# An antibody Fv against a Pelotomaculum helix-turn-helix protein

The target is a helix-turn-helix domain protein from an unclassified Pelotomaculum, possibly only one domain of it. The site is a largely polar, arginine-rich surface of helices and adjoining loops.

Target sequence: MPERAILKKHREKLGLTQQQVADIASINIRQYQRFESGERRISGTSFRIGAAIADILELDVHELVYNHTVEAYLKEKKEMERLKNQSEEE

Starting antibody Fv: VH: QVQLVQSGAEVKKPGASVKVSCKASGYTFTEYYMHWVRQAPGQGLEWMGEIRPKSGTTNYNEKFKSRVTMTRDTSTSTVYMELSSLRSEDTAVYYCAREDHDIYLDLWGQGTTVTVSS VL: DIQMTQSPSSLSASVGDRVTITCRASQGSNNNVAWYQQKPGKAPKLLIYSTSILYTGVPSRFSGSGSGTDFTFTISSLQPEDIATYYCQQMSSKTVTFGQGTKLEIK

The predicted pose of the binder on its target:
């Protein structure tokens, strides 16, 4: 599901208008509407705004600002820790 | 350096058209909306419209919608504003201004004076 | 469209005075009011955005506040270089609107 659809789904589930989300997040309604239309991504805004929107919409910030490069790094880091722990037990 | 540089002054007769250019430099041109704002002599600021350089999508002030066309050329990082069917009341300084992602106009061109006289 | 009614249209004050300029939006305008300074022959210059946030490099004597439809811009201690015309601005979803401006002069 694209980010814009996730934002809209959660906002409507909570019974919030776009204006209400913008007000609570302390951002302009244009800025919020551009996220919900897909013109801009949450990952391209300040961390403060991204976190605020995630909190308001009851979203996991990691799902909202997904980055496959970070995910790949964390998977590799976990594998390296697993291998290291195996060698120390043996 | 981050800047917007506009084309030079224009003198036009009523009924003509004018096309003003605004060249962006020092930043990623397609990441920011561009606005056009004009100011008649001794008057306040009047918003004319905006363009999204990435897509070319425009949004015009209803007052100018029938006469204004905004375009861009991403290869030269330039936006254009063309105003047709000029009248004497279109005499003004025309500014381009960049909209920052937090929705404010943080970077302005130097202005282009357009004089419409018979 | 949202109209921005700015007052006063002109103002004369002494160096060191506290100066207050107001804007009223015709409809609720939250957290999207900006204030610009324009000196004769020059482009406008952003001072304040998001109602109260000082743009980088702007002196701390400038401030903004407000909510709903009523917004204020304040110069805490007027300086000679503050001679200019000041504009408020808001952006709704489809329009951008400026106040008519306040011309500030120093006695």
């Amino acid at each position: 599901m694209p980010e814009r659809a996730i934002l809209k789904k959660h906002r409507e589930k909570l019974g919030l208008t776009q204006q209400q989300v913008a007000d609570i997040a302390s951002i302009n309604i244009r800025q919020y509407q551009r996220f919900e239309s897909g013109e801009r991504r949450i990952s391209g805004t300040s961390f403060r705004i991204g976190a605020a929107i995630a909190d308001i919409l009851e979203l996991d910030v990691h799902e909202l600002v997904y980055n496959h490069t970070v995910e790949a790094y964390l998977k590799e880091k976990k594998e390296m820790e697993r291998l290291k722990n195996q060698s120390e037990e043996e | 350096q981050v800047q917007l540089v506009q084309s030079g002054a224009e003198v036009k007769k009523p009924g003509a058209s004018v096309k003003v250019s605004c060249k962006a430099s020092g930043y990623t041109f397609t990441e920011y909306y561009m606005h056009w704002v004009r100011q008649a002599p001794g008057q306040g600021l009047e918003w004319m419209g905006e363009i999204r350089p990435k897509s070319g999508t425009t949004n015009y002030n209803e007052k100018f919608k029938s006469r204004v066309t905004m375009t861009r050329d991403t290869s030269t990082s330039t936006v254009y504003m063309e105003l047709s069917s000029l009248r004497s009341e279109d005499t003004a300084v025309y500014y381009c201004a960049r909209e920052d992602h937090d929705i404010y106009l943080d970077l302005w061109g130097q202005g282009t004076t357009v004089t419409v006289s018979s | 469209d949202i109209q921005m009614t700015q007052s006063p249209s002109s103002l004369s004050a002494s160096v060191g005075d506290r100066v207050t300029i107001t804007c009223r939006a015709s409809q609720g305008s939250n957290n999207n009011v900006a204030w610009y300074q324009q000196k004769p022959g020059k482009a406008p210059k952003l001072l304040i955005y998001s109602t109260s946030i000082l743009y980088t490099g702007v002196p701390s004597r400038f401030s903004g506040s407000g909510s709903g439809t009523d917004f204020t811009f304040t110069i805490s201690s007027l300086q000679p270089e503050d001679i200019a015309t000041y504009y408020c601005q808001q952006m709704s979803s489809k329009t951008v609107t400026f106040g008519q401006g306040t011309k500030l002069e120093i006695k």

Residues are numbered sequentially along each chain. All structures and effects on binding come from prediction, so they are plausible estimates rather than measurements.

At the start, the target's helical R30 and R34 meet heavy-chain E50, E99 and Y33, while its loop residues E39 and R40 meet heavy-chain Y33, R52 and H101. The light chain lies along target D23, S26, N28 and R30. Each variant is made from and compared with the best design so far, called the reference.

## 1. Heavy-chain E50S/D102L, light-chain N30K

This variant comes out far behind in the prediction. Heavy-chain E50 forms a salt bridge with target R30, D102 hydrogen-bonds to target Q31, and light-chain N30 rests against target D23. The variant has no reliable placement. Removing acids and adding a lysine plausibly suits this basic site poorly, but no single mutation can be blamed.

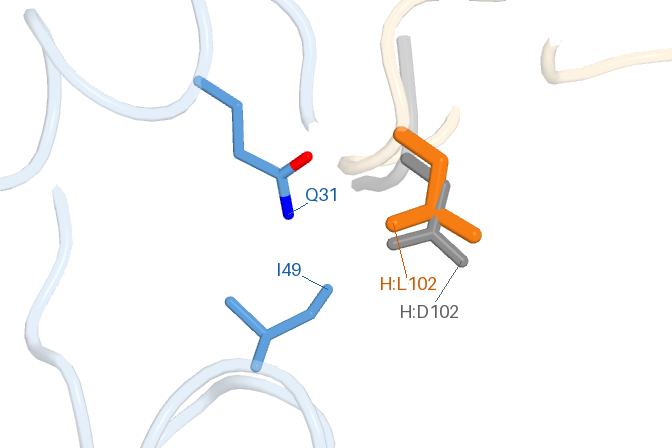
Heavy-chain D102L is overlaid on the reference pose near target Q31 and I49, with the old side chain gray, the new one orange and target residues blue. In every panel, a dashed line is a polar contact in that particular model; the discussion ignores those that don't recur across predictions.

## 2. Heavy-chain H101P

Proline is computed to be favorable and joins the reference. Like histidine, it lies against target R40, but the backbone hydrogen bond at this position moves from R40 to target Q31. Neighboring D102 trades its side-chain bond to Q31 for a salt bridge with R40 and a hydrogen bond and packing with target T45.

The bridge from heavy-chain E99 to target R30 is lost, as is the contact of heavy-chain I103 with target N28. Proline restricts the backbone, and may hold CDR-H3 in a shape that presents D102 well.

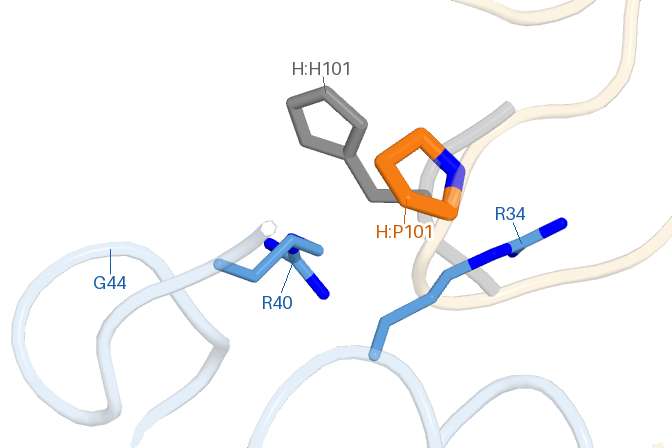
Heavy-chain H101P appears with target R34, R40 and G44.

## 3. Light-chain S92V/S93N/T95L

These CDR-L3 mutations leave the variant far behind in the prediction, with no dependable pose. In the reference, the S92 backbone bonds to target R30, S93 bonds to target Q33, and T95 grazes R30. Larger or greasier side chains may disturb a loop that fits closely against polar groups, though their effects cannot be separated.

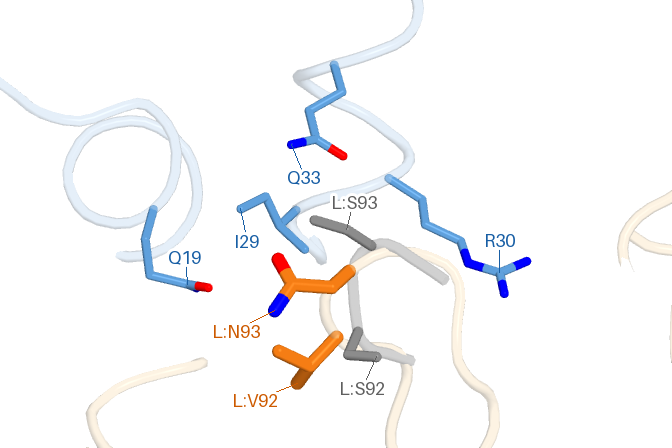
Light-chain S92V/S93N is overlaid on the reference pose near target Q19, I29, R30 and Q33.

## 4. Light-chain T95E

The prediction is essentially unchanged, and threonine stays. Both side chains only brush target R30. Glutamate forms no salt bridge there, which suggests that a nearby opposite charge needs the right geometry to help.

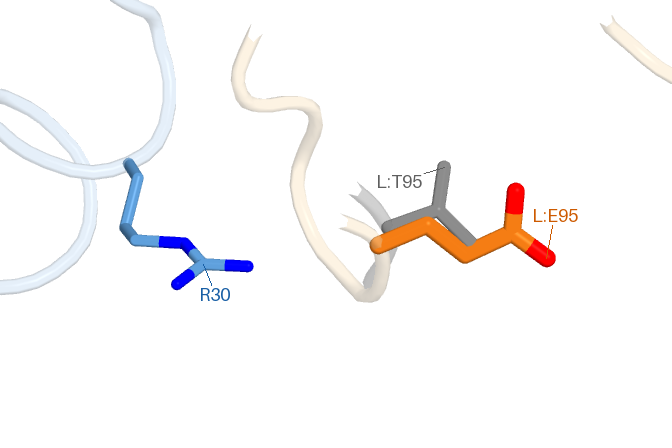
Light-chain T95E is shown beside target R30.

## 5. Light-chain S29F

Phenylalanine is computed to be strongly unfavorable. S29 bonds to target Q19 through its backbone, and the variant finds no convincing pose. A backbone bond could in principle survive the mutation, so the bulky ring may crowd this polar helix or reshape CDR-L1.

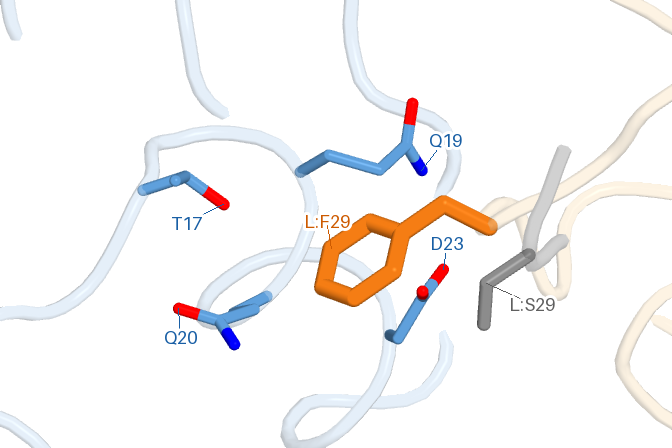
Light-chain S29F is overlaid on the reference pose near target T17, Q19, Q20 and D23.

## 6. Heavy-chain E50M/E99D/D102Y

The combination falls far behind in the prediction. In the reference, E50 pairs with target R30, E99 with R34 and D102 with R40. D102 also bonds to target T45 and the S46 backbone and lies against I49. The variant cannot be placed with confidence, plausibly because every one of these acids is either removed or shortened.

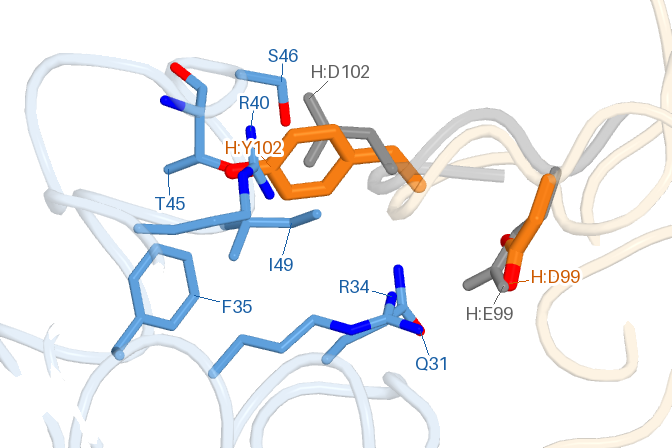
Heavy-chain E99D/D102Y is overlaid on the reference pose, with target residues including R34, R40, T45 and I49.

## 7. Heavy-chain Y33F

This small mutation is computed to be highly unfavorable. Tyrosine lies against target R34 and E39 and hydrogen-bonds to E39. Phenylalanine keeps the ring but yields no reliable complex, pointing to the missing hydroxyl as an important anchor.

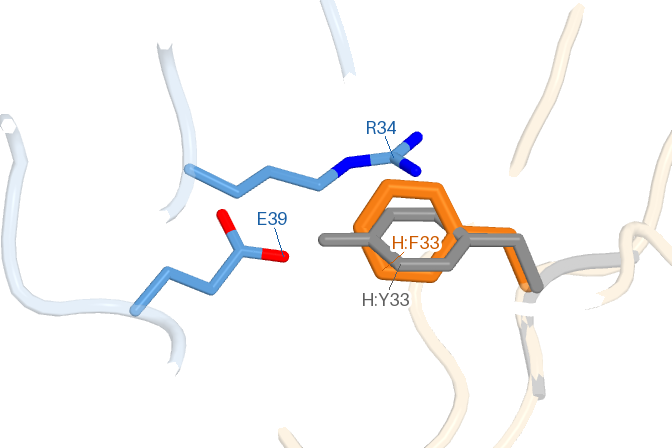
Heavy-chain Y33F is overlaid on the reference pose near target R34 and E39.

## 8. Heavy-chain Y33N

Asparagine comes out far behind in the prediction, and the pose is again uncertain. It can donate a hydrogen bond, but is probably too short to reach target E39 as tyrosine does, and it has no ring to lay against target R34.

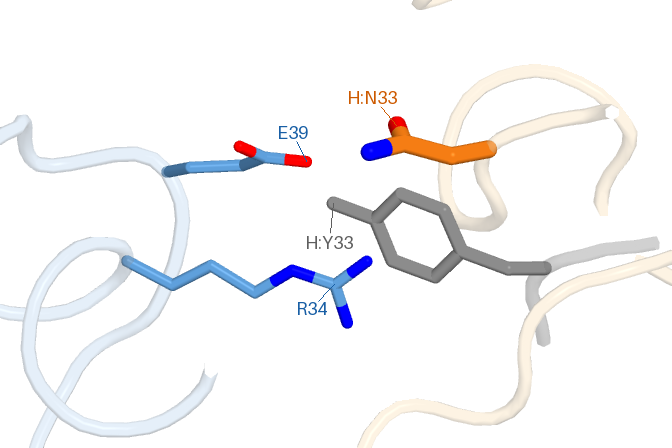
Heavy-chain Y33N is shown with target R34 and E39.

## 9. Heavy-chain P101Q

Glutamine is computed to be unfavorable, so proline stays. It keeps the backbone bond to target Q31 and the packing against target R40, and even adds a hydrogen bond to R40. The contacts therefore do not explain the loss. Proline's advantage over both histidine and glutamine suggests that backbone restraint matters here.

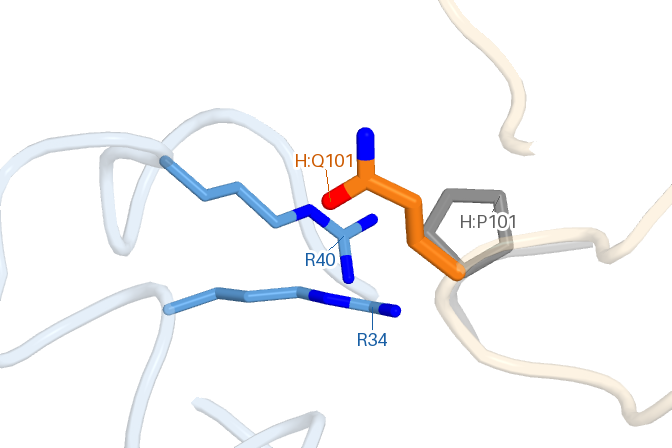
Heavy-chain P101Q appears with target R34 and R40.

## 10. Heavy-chain Y104W

Tryptophan comes out level in the prediction and is not adopted. Either ring rests against target N28, so the larger one finds no new partner. Light-chain N31 loses a hydrogen bond to the backbone of target D23, at no evident net cost.

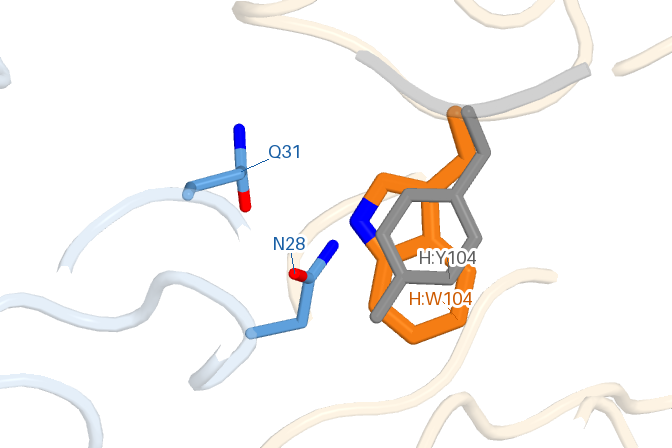
Heavy-chain Y104W is shown near target N28 and Q31.

## 11. Heavy-chain E50Y, light-chain N32D/S93G

The prediction puts this variant far behind, without a trustworthy pose. It removes the acid that pairs with target R30 and the serine hydroxyl available to target Q33. It also puts a charge at light-chain 32, where asparagine fits against target I27 and N28. Any of these could contribute.

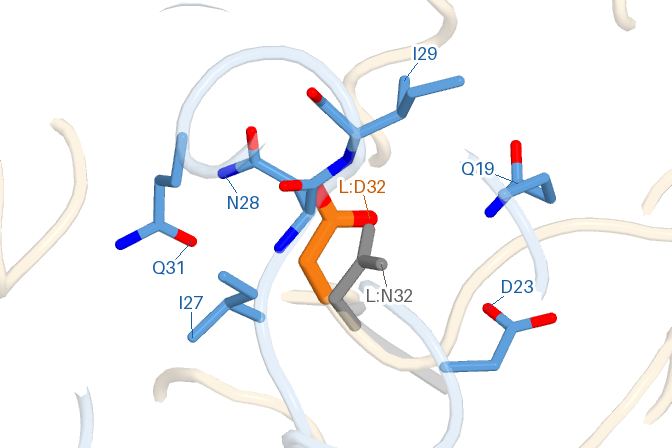
Light-chain N32D is overlaid on the reference pose, with target residues including D23, I27 and N28.

## 12. Heavy-chain Y33E

Glutamate is computed to be very unfavorable, and no clear pose emerges. It might attract target R34, but it also brings negative charge toward target E39, tyrosine's hydrogen-bond partner. Taken with phenylalanine and asparagine, it suggests that this position needs both ring and hydroxyl.

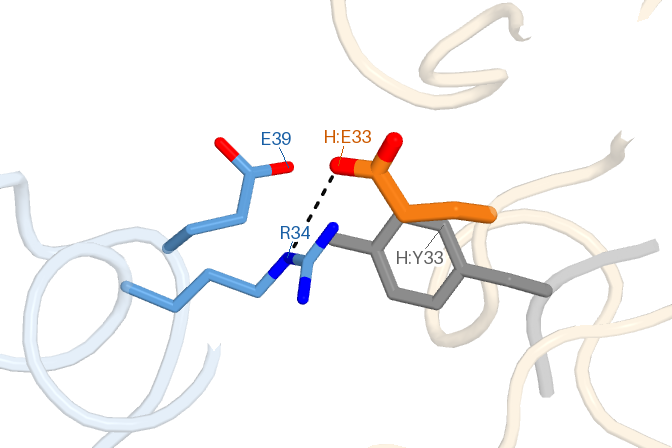
Heavy-chain Y33E appears with target R34 and E39.

## 13. Light-chain N30S

Serine comes out ahead in the prediction and is carried forward. Asparagine only grazes target D23, and serine makes no persistent contact, so the contacts offer no explanation. A smaller side chain may simply let CDR-L1 settle more easily.

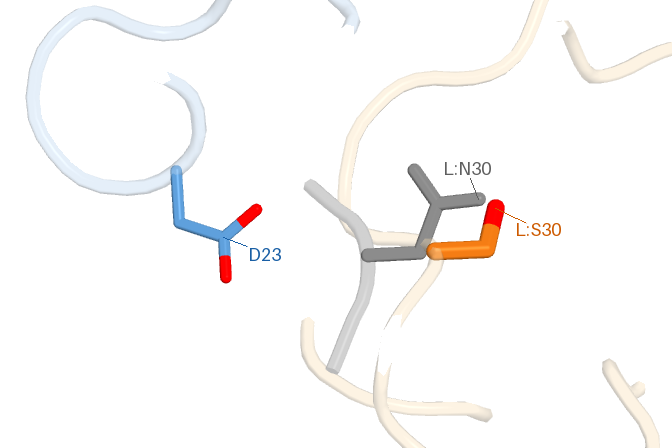
Light-chain N30S is shown near target D23.

## 14. Heavy-chain Y104D, light-chain N32Q/M91W

Together these mutations are computed to be favorable, and all enter the reference. Light-chain M91 lies against target N28, whereas W91 also covers R30, and aromatic rings often pair well with arginine. Light-chain 32 shifts from target I27 and N28 to S26 and I27. Heavy-chain 104 gives up its faint contact with N28.

Elsewhere, new backbone bonds join heavy-chain P101 to target R40 and light-chain S93 to target R30, and light-chain S30 now meets target D23. The fit seems closer, but the credit belongs to the set.

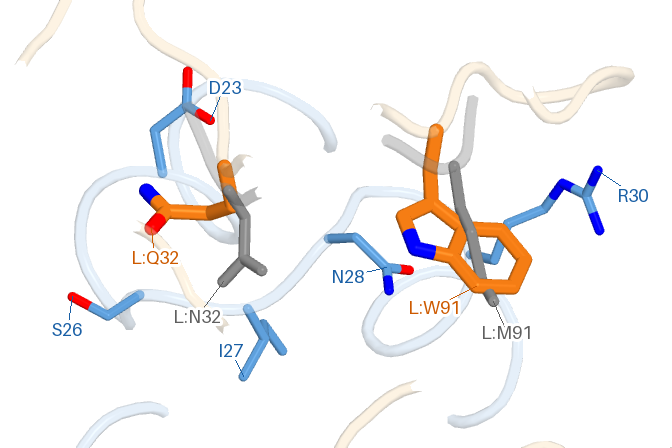
Light-chain N32Q/M91W appears with target D23, S26, I27, N28 and R30.

## 15. Heavy-chain E99H

Histidine lands far behind in the prediction, with no dependable placement. E99 forms a salt bridge with target R34, which a mostly neutral ring cannot reproduce. This single mutation supports the importance of that charge pair.

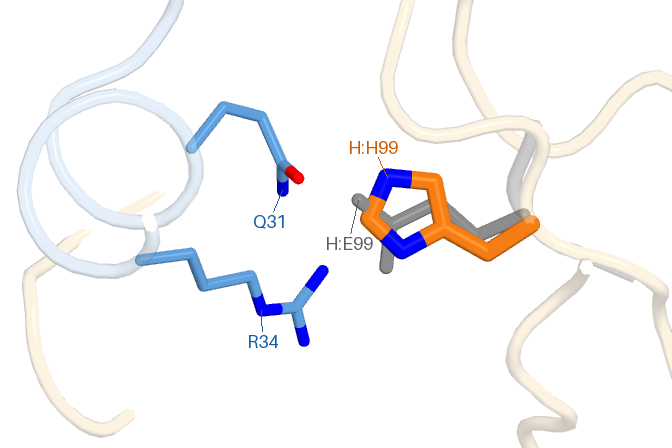
Heavy-chain E99H is shown with target Q31 and R34.

## 16. Light-chain I53Y

Tyrosine is computed to be neutral, and isoleucine remains. Isoleucine scarcely reaches target R48, while tyrosine lies against it and forms a hydrogen bond. Light-chain Q32 also picks up target N28. These additions bring no clear predicted gain, perhaps because R48 lies at the rim of the site.

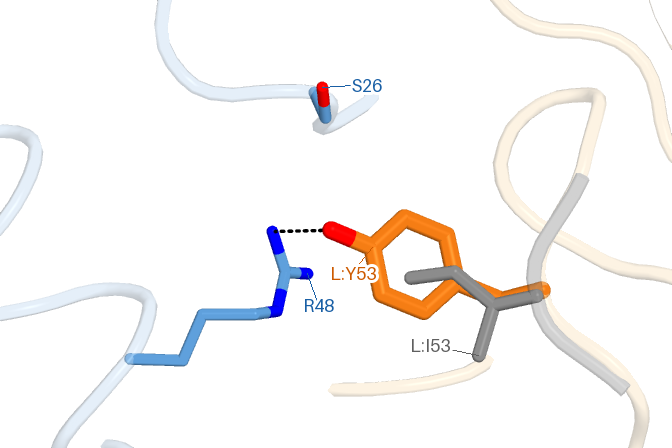
Light-chain I53Y appears with target S26 and R48.

## 17. Heavy-chain E50D/D102N, light-chain V96I

Although chemically conservative, this variant comes out far behind in the prediction. Heavy-chain D50 still pairs with target R30. N102 hydrogen-bonds to target R40 and T45, but lacks aspartate's salt bridge and its bond to the S46 backbone. Light-chain 96 loses a marginal contact with R30.

New hydrogen bonds form to target D23, N28 and Q31, while heavy-chain P101, light-chain S30 and light-chain S93 lose contacts. The missing charge at 102 is a plausible cause, but it is not tested alone.

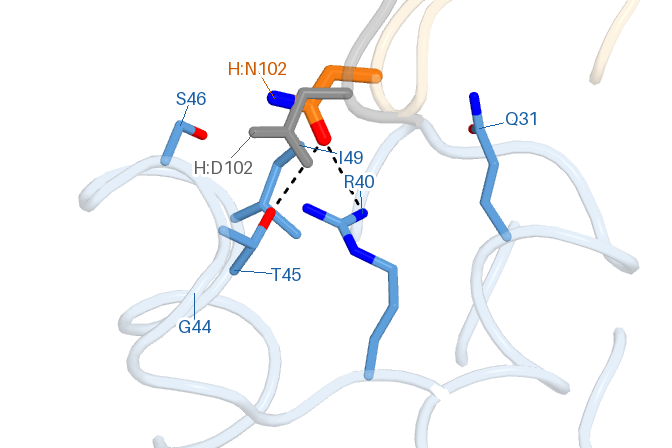
Heavy-chain D102N is shown with target residues including R40, T45, S46 and I49.

## 18. Heavy-chain S55A

Alanine makes no appreciable difference in the prediction, and serine is retained. Neither side chain at this CDR-H2 position keeps contact with the target, so the hydroxyl appears to add little to recognition.

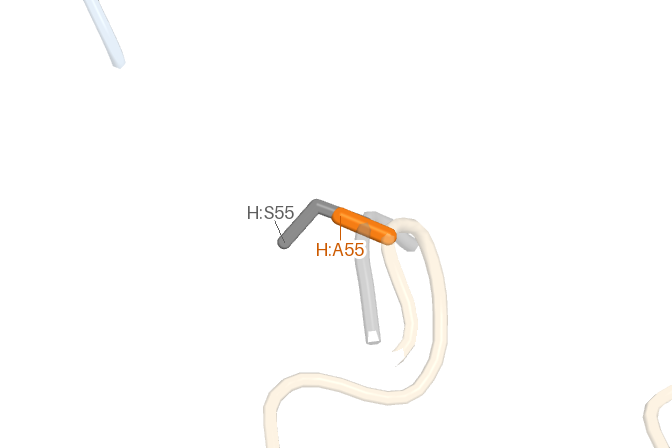
Heavy-chain S55A is shown with no target residue close enough to draw.

## The resulting design

The best design is variant 14, carrying heavy-chain H101P/Y104D and light-chain N30S/N32Q/M91W. It comes out far ahead of the start in the prediction, with a moderately confident interface.

Final sequence: VH: QVQLVQSGAEVKKPGASVKVSCKASGYTFTEYYMHWVRQAPGQGLEWMGEIRPKSGTTNYNEKFKSRVTMTRDTSTSTVYMELSSLRSEDTAVYYCAREDPDIDLDLWGQGTTVTVSS VL: DIQMTQSPSSLSASVGDRVTITCRASQGSSNQVAWYQQKPGKAPKLLIYSTSILYTGVPSRFSGSGSGTDFTFTISSLQPEDIATYYCQQWSSKTVTFGQGTKLEIK

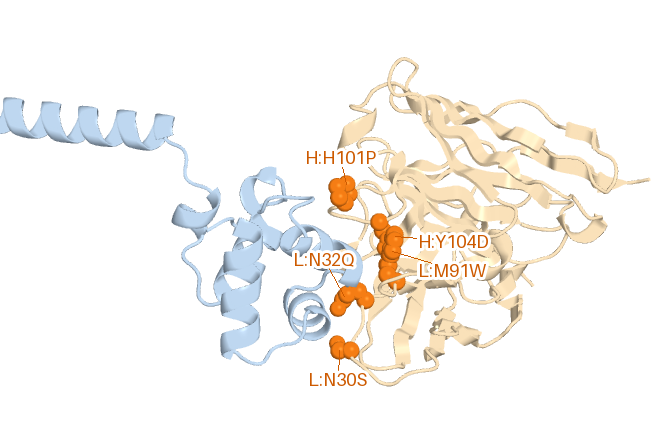
The final complex shows the target in pale blue, the binder in pale orange and side chains that differ from the start as orange spheres.

## What this target wants from a binder

The predictions favor well-placed acids facing the target's arginines: heavy-chain E50 at R30, E99 at R34 and D102 at R40. Only E99 is tested alone, so the case for the others rests on contacts and combined mutations. Target E39 pairs with heavy-chain R52 and Y33, where tyrosine is strongly preferred. Proline at heavy-chain 101 is favored, probably for the loop shape it imposes.

On the light chain, the predictions favor serines at 29 and 30, and a CDR-L3 whose backbone, from 92 to 95, bonds to target R30. W91 against target N28 and R30, and Q32 against S26 and I27, are supported as a set with heavy-chain D104.

The predictions argue against neutralizing the paired acids, replacing heavy-chain Y33, or putting a bulky ring at light-chain 29. Extra charge at light-chain 95 and larger rings at light-chain 53 or heavy-chain 104 bring no computed benefit.